# Nanobody changes against CbiX3

The target is the CbiX3 protein from Candidatus Methanoplasma termitum.

Target sequence: MKKGIMIIGHGSRYNYNKWVMEEQKKRLEGKGFRNVYIGFNETTYPLVEDVLEDMVKDGIDHVVAIPFFIACGLHIMRDIPEKLGMPHGANKASVKKKGKNIFIELW

Starting nanobody, numbered sequentially rather than by an antibody scheme: QVQLVESGGGLVQPRGSLRLSCAASGFTSGIIVISWYRQAPGKEREMVSTILVRSDISNYSDSVKGRFTISRDNAKNTVYLHMNSLKPEDTAVYYCNAIPGLSEPWGQGTQVTVSS

Predicted starting complex, target first:
Amino acid sequence: MKKGIMIIGHGSRYNYNKWVMEEQKKRLEGKGFRNVYIGFNETTYPLVEDVLEDMVKDGIDHVVAIPFFIACGLHIMRDIPEKLGMPHGANKASVKKKGKNIFIELW
Amino acid sequence: QVQLVESGGGLVQPRGSLRLSCAASGFTSGIIVISWYRQAPGKEREMVSTILVRSDISNYSDSVKGRFTISRDNAKNTVYLHMNSLKPEDTAVYYCNAIPGLSEPWGQGTQVTVSS
């Protein structure tokens, strides 16, 4: 299995949201994590559903999706599981994307 | 508002073992990553090991791979560093920190001394 991390930002709520997410990615990489991706729930690119496709193309089959709002105190939207193809209310699921089975953990 | 307290250090003989603890308190639900660092006298602080607190993904520096293991007990909000095959060059003050969280000021840490 090839594991990847998607950190999820709150699109366009704060002026520097994209900048903040890039800094968190750098901090994770500095701690030795590889395959770190940034996605956004809405309005700011790249969107989480597009990032998931990119991760699958890169051979990732185990995705740990982490909403950044935990660090900022912002709430994650209900629609993130649906955007990732997960059952409503699920925090772990195997889903099929681009003909491949992937395992998603949503924090 | 997250506080991290290191413990478990001590004096140990070469090839010995120790387990360090990093206990988290306060608003711990937002913690993503806990990392162990160490600093020997006259040297810069260096990363030792890091763990993703809600998944089984961890990293190690090359100098400790195969000898140290990081683990978590989420019920106790505690991350452990299991140190085996200790060498004199492992002598240092060990610190933990978190993402998100302040990297400074560092706490007092826990001293590990491997006798020669």
């Amino acid at each position: 299995m090839k594991k990847g991390i998607m950190i999820i930002g709150h699109g366009s709520r704060y002026n520097y949201n994209k900048w903040v997410m890039e800094e968190q990615k750098k901090r994770l990489e500095g701690k030795g994590f590889r395959n770190v991706y940034i996605g956004f729930n809405e309005t700011t690119y790249p969107l989480v559903e597009d990032v998931l496709e990119d991760m699958v193309k890169d051979g990732i089959d185990h995705v740990v999706a982490i909403p950044f709002f935990i660090a900022c105190g912002l709430h994650i939207m209900r629609d993130i599981p649906e955007k990732l193809g997960m059952p409503h209310g699920a925090n772990k699921a195997s889903v099929k994307k681009k003909g491949k089975n992937i395992f998603i953990e949503l924090w | 508002q997250v506080q991290l307290v290191e413990s478990g250090g001590g004096l140990v003989q070469p090839r010995g073992s120790l387990r360090l603890s990093c206990a988290a308190s306060g608003f711990t639900s937002g913690i993503i990553v806990i990392s162990w660092y160490r600093q020997a006298p006259g040297k810069e602080r260096e990363m030792v090991s890091t763990i993703l607190v809600r998944s089984d993904i961890s990293n190690y520096s090359d100098s400790v791979k195969g000898r140290f293991t990081i683990s978590r007990d989420n019920a106790k909000n505690t991350v452990y560093l299991h140190m085996n095959s200790l060498k004199p060059e492992d002598t240092a003050v060990y610190y933990c920190n978190a993402i998100p969280g302040l990297s400074e000021p560092w706490g007092q840490g826990t001293q590990v001394t491997v006798s020669s």

All structures and outcomes here are computed, with each verdict resting on a model's score for the interface and none on an experiment.

## Round 1: N97->L and I99->R

In the binder's CDR3, N97 hydrogen-bonds to target K31, and I99 rests against target R27 and K31. Changing them to leucine and arginine gives a large predicted loss, and the starting sequence remains the working design. The model cannot place the variant reliably. Leucine cannot accept a hydrogen bond and arginine brings positive charge toward basic residues, so either could be responsible.

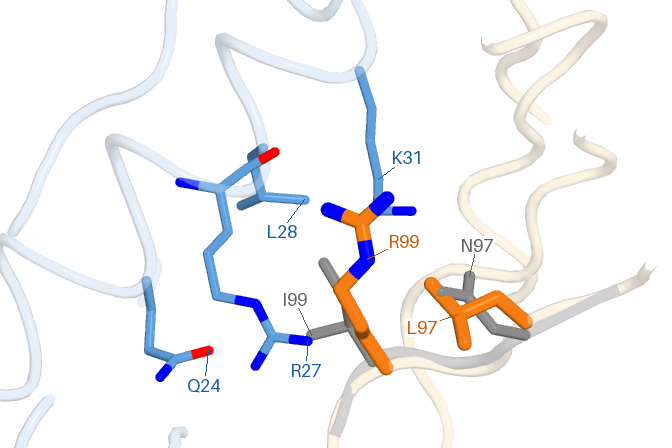
N97->L and I99->R laid onto the earlier pose near target R27 and K31, with old side chains gray, new ones orange and target residues blue. In every panel, a dashed line is a polar contact in that particular model; the description keeps to bonds found in a majority of the models.

## Round 2: I32->T and R54->W

Binder I32 in CDR1 touches target I66 and W107, and binder R54 in CDR2 lies against the same tryptophan. With threonine and tryptophan in their places, the design is far inferior by the score. No dependable complex emerges. Threonine may weaken a hydrophobic contact, or the new tryptophan may fit poorly.

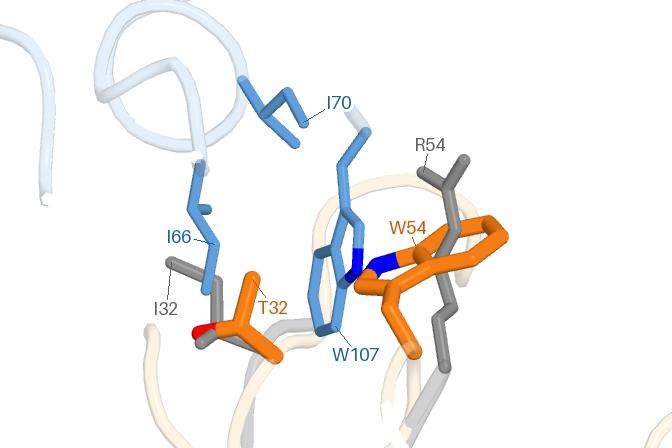
I32->T and R54->W on the earlier pose, with target I66, I70 and W107.

## Round 3: I57->V and I99->M

Valine replaces binder I57, which meets target K3 and F33 from CDR2, and methionine replaces binder I99, beside target R27 and K31. Predicted affinity rises, and this becomes the working design.

V57 keeps the same partners, while M99 adds target Q24 and L28 to the old ones. A flexible, unbranched side chain probably follows this target helix better, though the two changes are not tested separately.

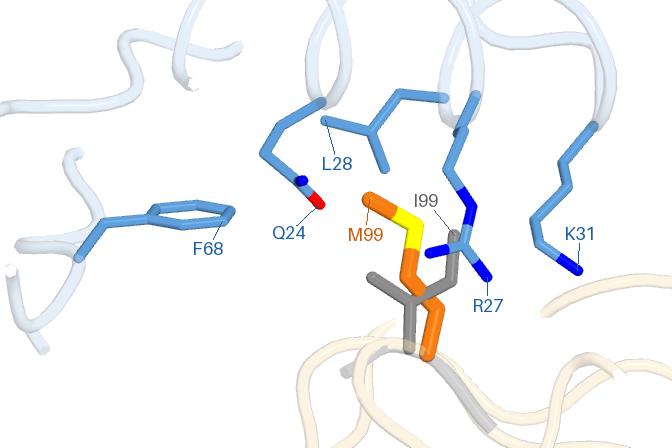
I99->M beside target Q24, R27, L28, K31 and F68.

## Round 4: L52->F, S58->T and S103->E

Binder L52 in CDR2 sits among target I5, F33, V64 and W107. Binder S58 has no lasting contact, and S103 in CDR3 only grazes target R27. Together, the three changes are predicted to be very harmful and are dropped. The variant's position is uncertain, leaving no contacts to show which change matters.

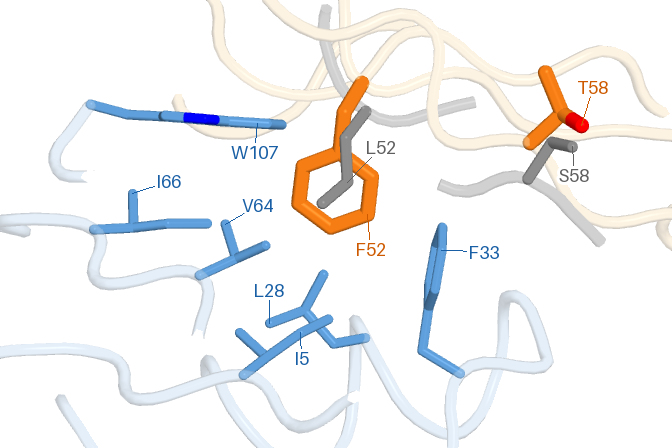
L52->F and S58->T with target I5, L28, F33, V64, I66 and W107.

## Round 5: N59->R and N97->G

Binder N59 in CDR2 hydrogen-bonds to the backbone of target G32 and lies against G32 and F33, while binder N97 bonds to target K31. Replacing both asparagines makes the design much less likely to bind, by the model, which finds no convincing arrangement. Glycine removes a partner for the lysine, and arginine may be too long to reproduce the backbone bond.

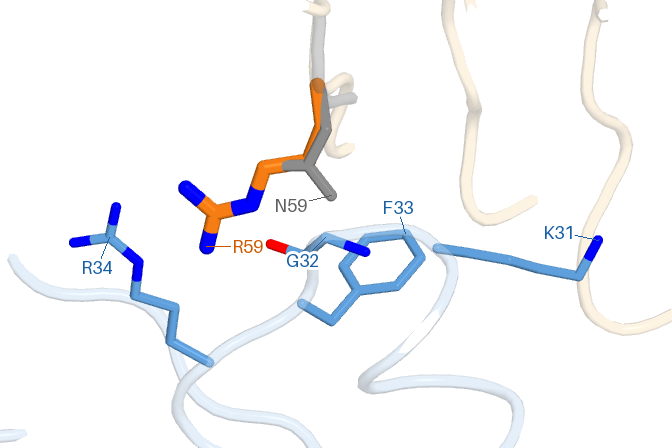
N59->R on the earlier pose, near target K31, G32, F33 and R34.

## Round 6: S35->L and T50->Q

Binder S35 in CDR1 hydrogen-bonds to target K31, and binder T50 in CDR2 touches target K31 and F33. Predicted affinity falls sharply with leucine and glutamine here, and the working design stands. The modelled complex is unreliable, but both new residues are larger and could crowd the lysine, and leucine lacks serine's hydroxyl.

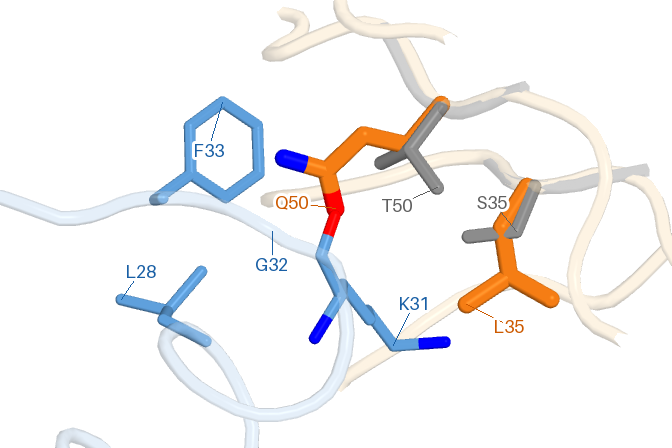
S35->L and T50->Q on the earlier pose, around target K31 and F33.

## Round 7: V33->A, L52->R and D56->V

Binder V33 in CDR1 touches target F33, binder L52 covers the patch around target F33 and W107, and binder D56 in CDR2 makes a backbone hydrogen bond with target K3. The result is a large predicted loss, with no trustworthy placement. Burying arginine's charge among hydrophobic residues is a plausible cause, although the other changes may contribute.

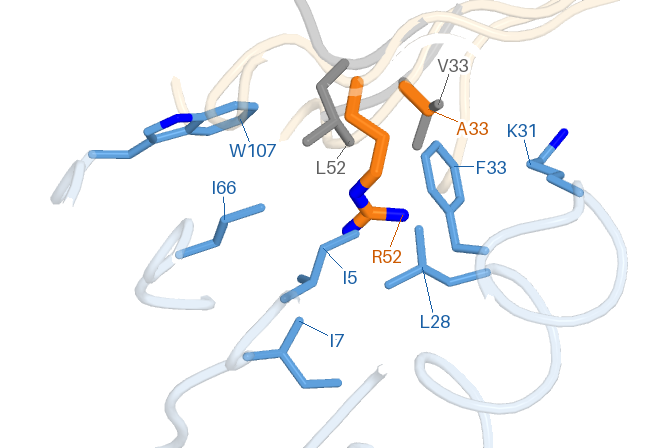
V33->A and L52->R on the earlier pose, with target I5, F33, I66 and W107.

## Round 8: S35->G, R54->I and M99->F

These changes affect the bond from binder S35 to target K31, the contact of binder R54 with target W107, and the fit of binder M99 along the target helix. By the score, the variant is far inferior. Its contacts cannot be read with confidence. Glycine gives up a hydroxyl, and a rigid phenylalanine may follow the helix less well than methionine.

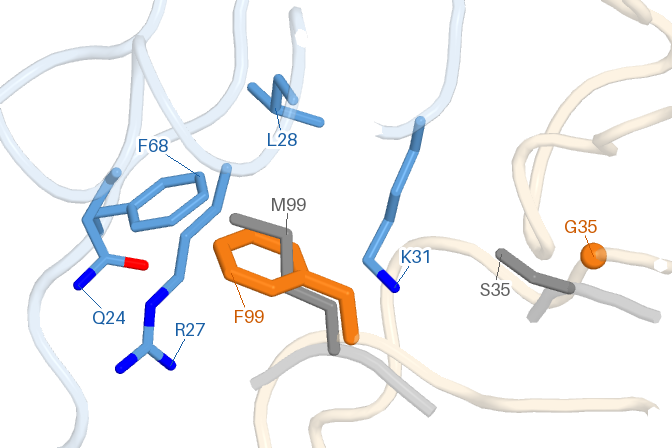
S35->G and M99->F near target Q24, R27, L28, K31 and F68.

## Round 9: R54->F and N97->Q

Phenylalanine replaces binder R54 beside target W107, and glutamine lengthens binder N97, a partner of target K31. The pair is predicted to be very harmful, and the model settles on no clear complex. The longer amide may overshoot the lysine, or position 54 may tolerate a hydrophobic residue poorly.

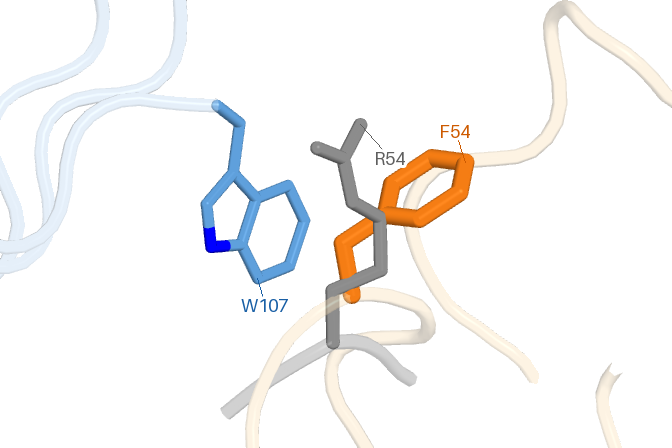
R54->F next to target W107.

## Round 10: D56->Y and V57->L

Binder D56 has its backbone bond with target K3, and neighbouring V57 touches target K3 and F33. Tyrosine and leucine here bring a predicted loss, milder than the earlier ones, and are not kept.

Y56 has no lasting contact, and L57 retains only target F33. Elsewhere, binder M99 reaches target F68, but binder N97 loses its bond to target K31. The lost polar contacts probably outweigh the added packing.

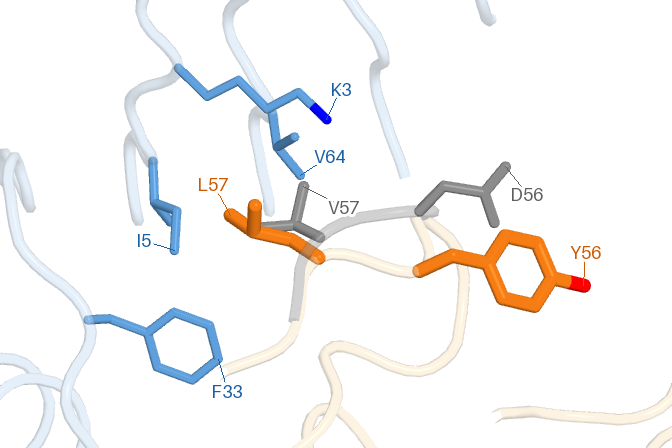
D56->Y and V57->L with target K3, I5, F33 and V64.

## Round 11: R54->I and D56->V

Binder R54, against target W107, and binder D56, bonded to target K3, both become branched hydrophobic residues. Predicted affinity falls a long way, and the binding geometry is unresolved. Each change has appeared in an earlier large loss, never alone. Branching close to the backbone may distort this CDR2 turn.

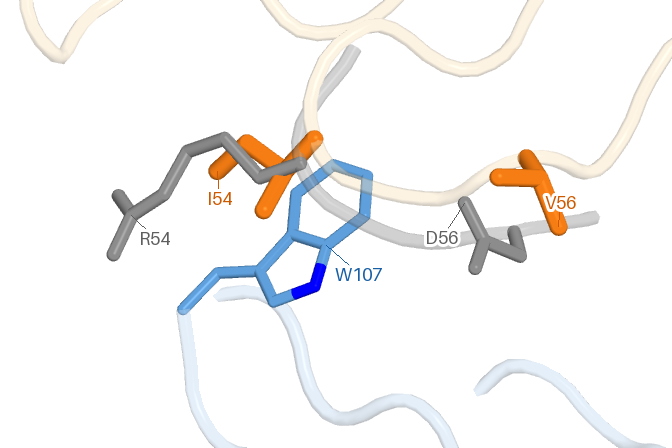
R54->I and D56->V near target W107.

## Round 12: S35->Y, V57->Y and N59->L

Binder S35 bonds to target K31, binder V57 meets target K3 and F33, and binder N59 holds the backbone of target G32. With all three changed, the design is far less likely to bind, by the model. It has no reliable docked position. The tyrosines may be too bulky, and leucine cannot make asparagine's side-chain hydrogen bond.

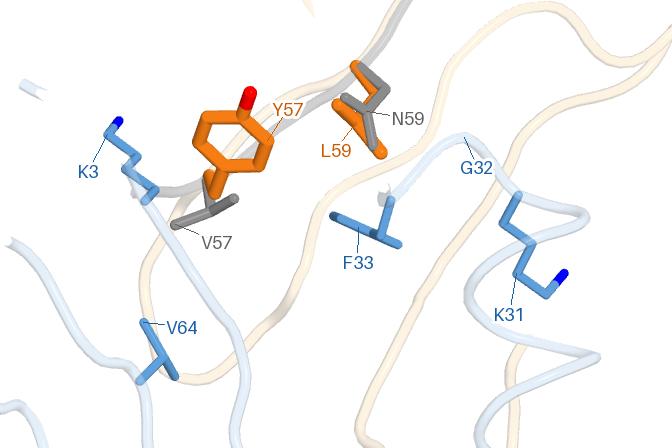
V57->Y and N59->L on the earlier pose, with target K3, K31, G32 and F33.

## Round 13: L52->F, P100->Y and E104->D

Binder L52 contacts target I5, F33, V64 and W107, whereas P100 and E104 in CDR3 have no consistent target partner. The combination is a predicted gain and becomes the working design.

F52 trades target V64 for L28 and I66. Binder D104 forms a salt bridge with target R27, which Y100 just brushes. Binder N59 gains a bond to the backbone of target K31, and binder M99 exchanges target K31 for F68. Binder V33 and V57 lose contact with target F33 and K3, respectively.

Fuller hydrophobic packing and the new charge pair could both help. Since L52->F also appears in round 4, that loss probably involves S58->T or S103->E, or else phenylalanine depends on its companions here.

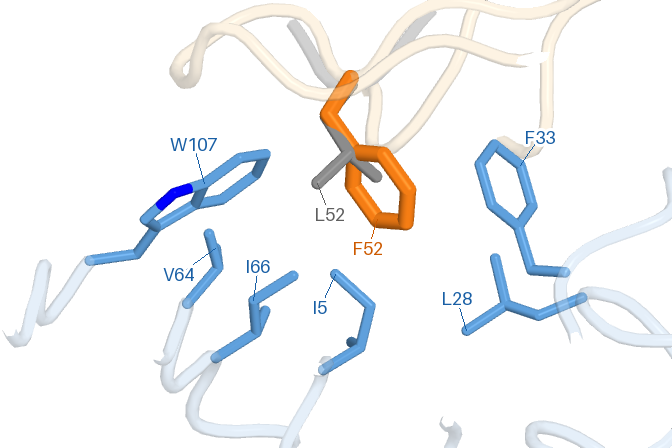
L52->F among target I5, L28, F33, V64, I66 and W107.

## Round 14: F27->L and I51->A

Neither binder F27 in CDR1 nor I51 in CDR2 keeps a contact with the target. Shrinking them to leucine and alanine is predicted to be helpful, and both changes enter the working design. The new residues also lack stable target partners, so contacts do not explain the gain. An indirect effect on loop shape is possible.

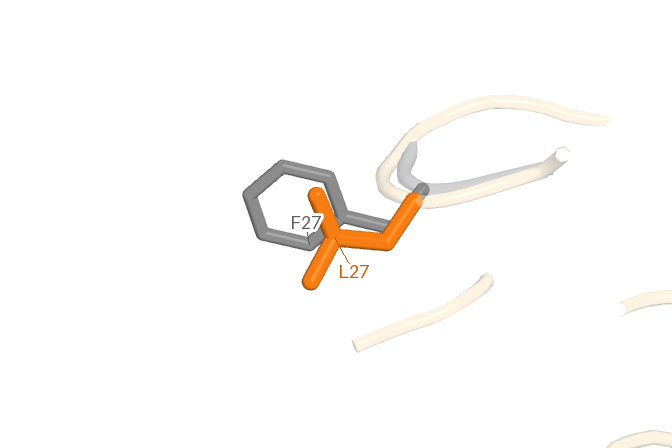
F27->L in the binder, with no target residue close enough to draw.

## Round 15: T50->I, F52->Y and G101->R

Binder T50 lies against target K31 and F33, binder F52 fills the hydrophobic patch, and G101 in CDR3 makes a backbone hydrogen bond with target R27. A large predicted loss follows, without a credible complex. Tyrosine's hydroxyl may be hard to bury, isoleucine may crowd the lysine, and arginine may be repelled by target R27.

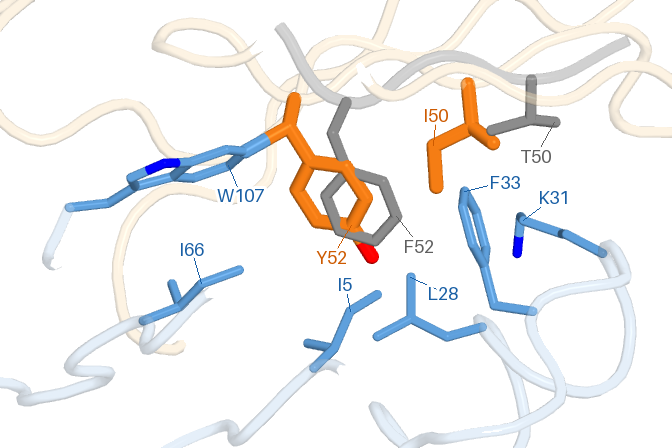
T50->I and F52->Y with target I5, L28, K31, F33, I66 and W107.

## Round 16: I32->W and D56->Y

Binder I32 now touches target I66, F68 and W107, and binder D56 still bonds to target K3. The variant with tryptophan and tyrosine is far inferior by the score and is set aside.

W32 keeps the old partners and adds target Q24 and L28, while Y56 retains the backbone bond. Binder M99 swaps target Q24 for K31, and binder L102 reaches target F68, but binder V53 and V57 lose target W107 and I5, respectively. The large ring may make its contacts at the expense of CDR2's fit.

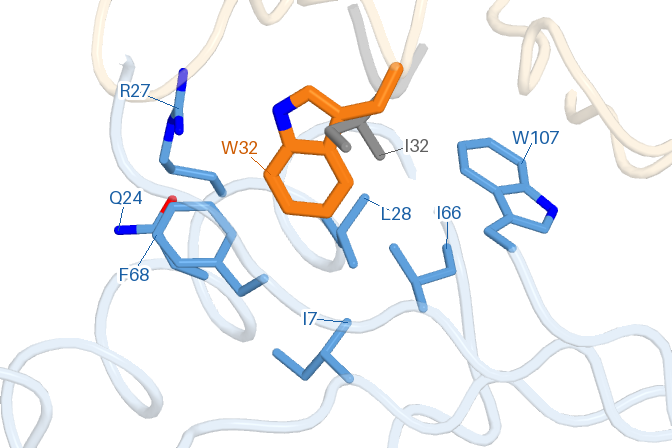
I32->W near target Q24, L28, I66, F68 and W107.

## Round 17: I32->F and V53->Q

Phenylalanine replaces binder I32 against target I66, F68 and W107, and glutamine replaces V53, a CDR2 contact for target W107. Predicted affinity falls steeply, leaving the working design unchanged.

F32 loses target I66, and Q53 hardly reaches target W107. Binder S55 loses its contact with target V64 and its bond to target W107, and the binder's framework residue Y37 no longer bonds to target K31. Binder V57 and M99 regain target K3 and K31, respectively. A poorer fit around the tryptophan seems to spread across the interface.

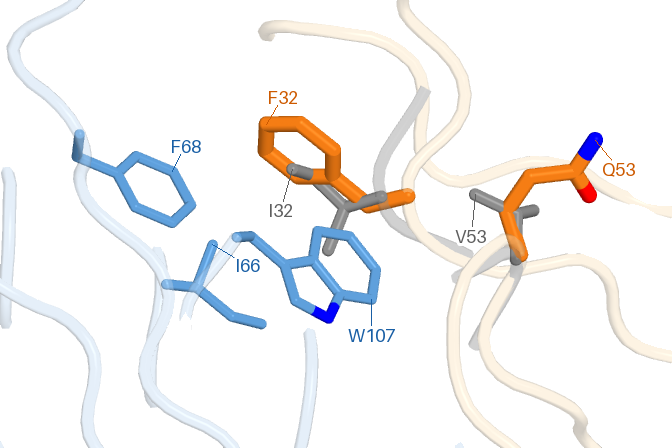
I32->F and V53->Q with target I66, F68 and W107.

## Round 18: V33->R and S58->N

Binder V33 now rests against target K31, and binder S58 skims target F33. Arginine and asparagine here are predicted to be very harmful, and the model cannot position the variant with any certainty. A long, positive side chain beside the lysine is a likely cause, though S58->N may also matter.

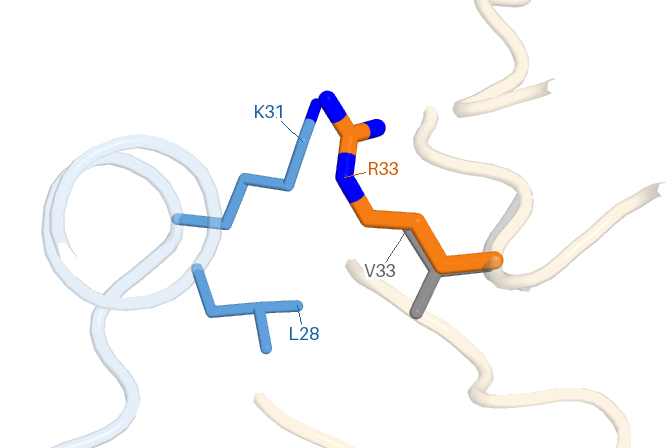
V33->R on the earlier pose, beside target L28 and K31.

## The resulting design and what the target favors

The working design from round 14 is the best overall and is far superior to the start by the score. It carries F27->L, I51->A, L52->F, I57->V, I99->M, P100->Y and E104->D, and its interface is modelled with confidence.

Final sequence: QVQLVESGGGLVQPRGSLRLSCAASGLTSGIIVISWYRQAPGKEREMVSTAFVRSDVSNYSDSVKGRFTISRDNAKNTVYLHMNSLKPEDTAVYYCNAMYGLSDPWGQGTQVTVSS

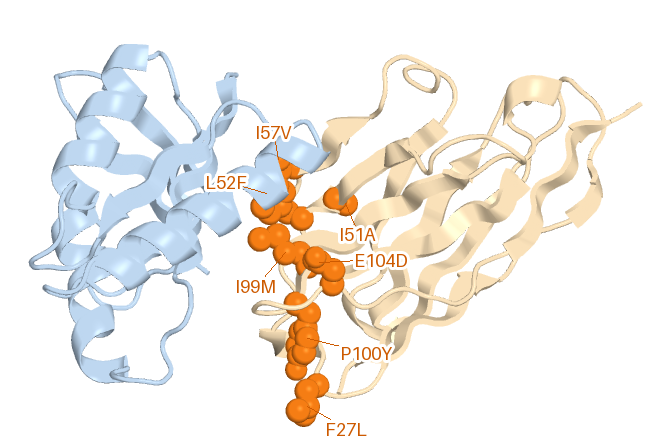
The whole final complex, with the target pale blue, the binder pale orange and side chains that differ from the start as orange spheres.

The predictions favor well-fitted hydrophobic side chains over target I5, L28, F33, I66, F68 and W107. In the binder, that means phenylalanine at 52, flexible methionine at 99, and modest aliphatic residues at 32, 53 and 57. Binder R54 and S55 complete the surroundings of target W107, with S55 hydrogen-bonding to it and to target E105.

They also favor a snug, uncharged site for target K31, with hydrogen bonds from binder S35, Y37 and N97 and walls formed by V33, M47 and T50. Binder N59 holds the backbone of target K31 and G32, and binder D56 keeps a backbone bond with target K3. Target R27 is met by the binder's acidic D104 and by backbone bonds from G101 and S103.

The predicted losses argue against positive charge near target R27 or K31, polar groups in the hydrophobic patch, aromatic bulk at binder position 32, and replacing the lysine's hydrogen-bond partners or binder R54, D56 and N59. Every round combines changes, so these preferences for individual positions remain inferences.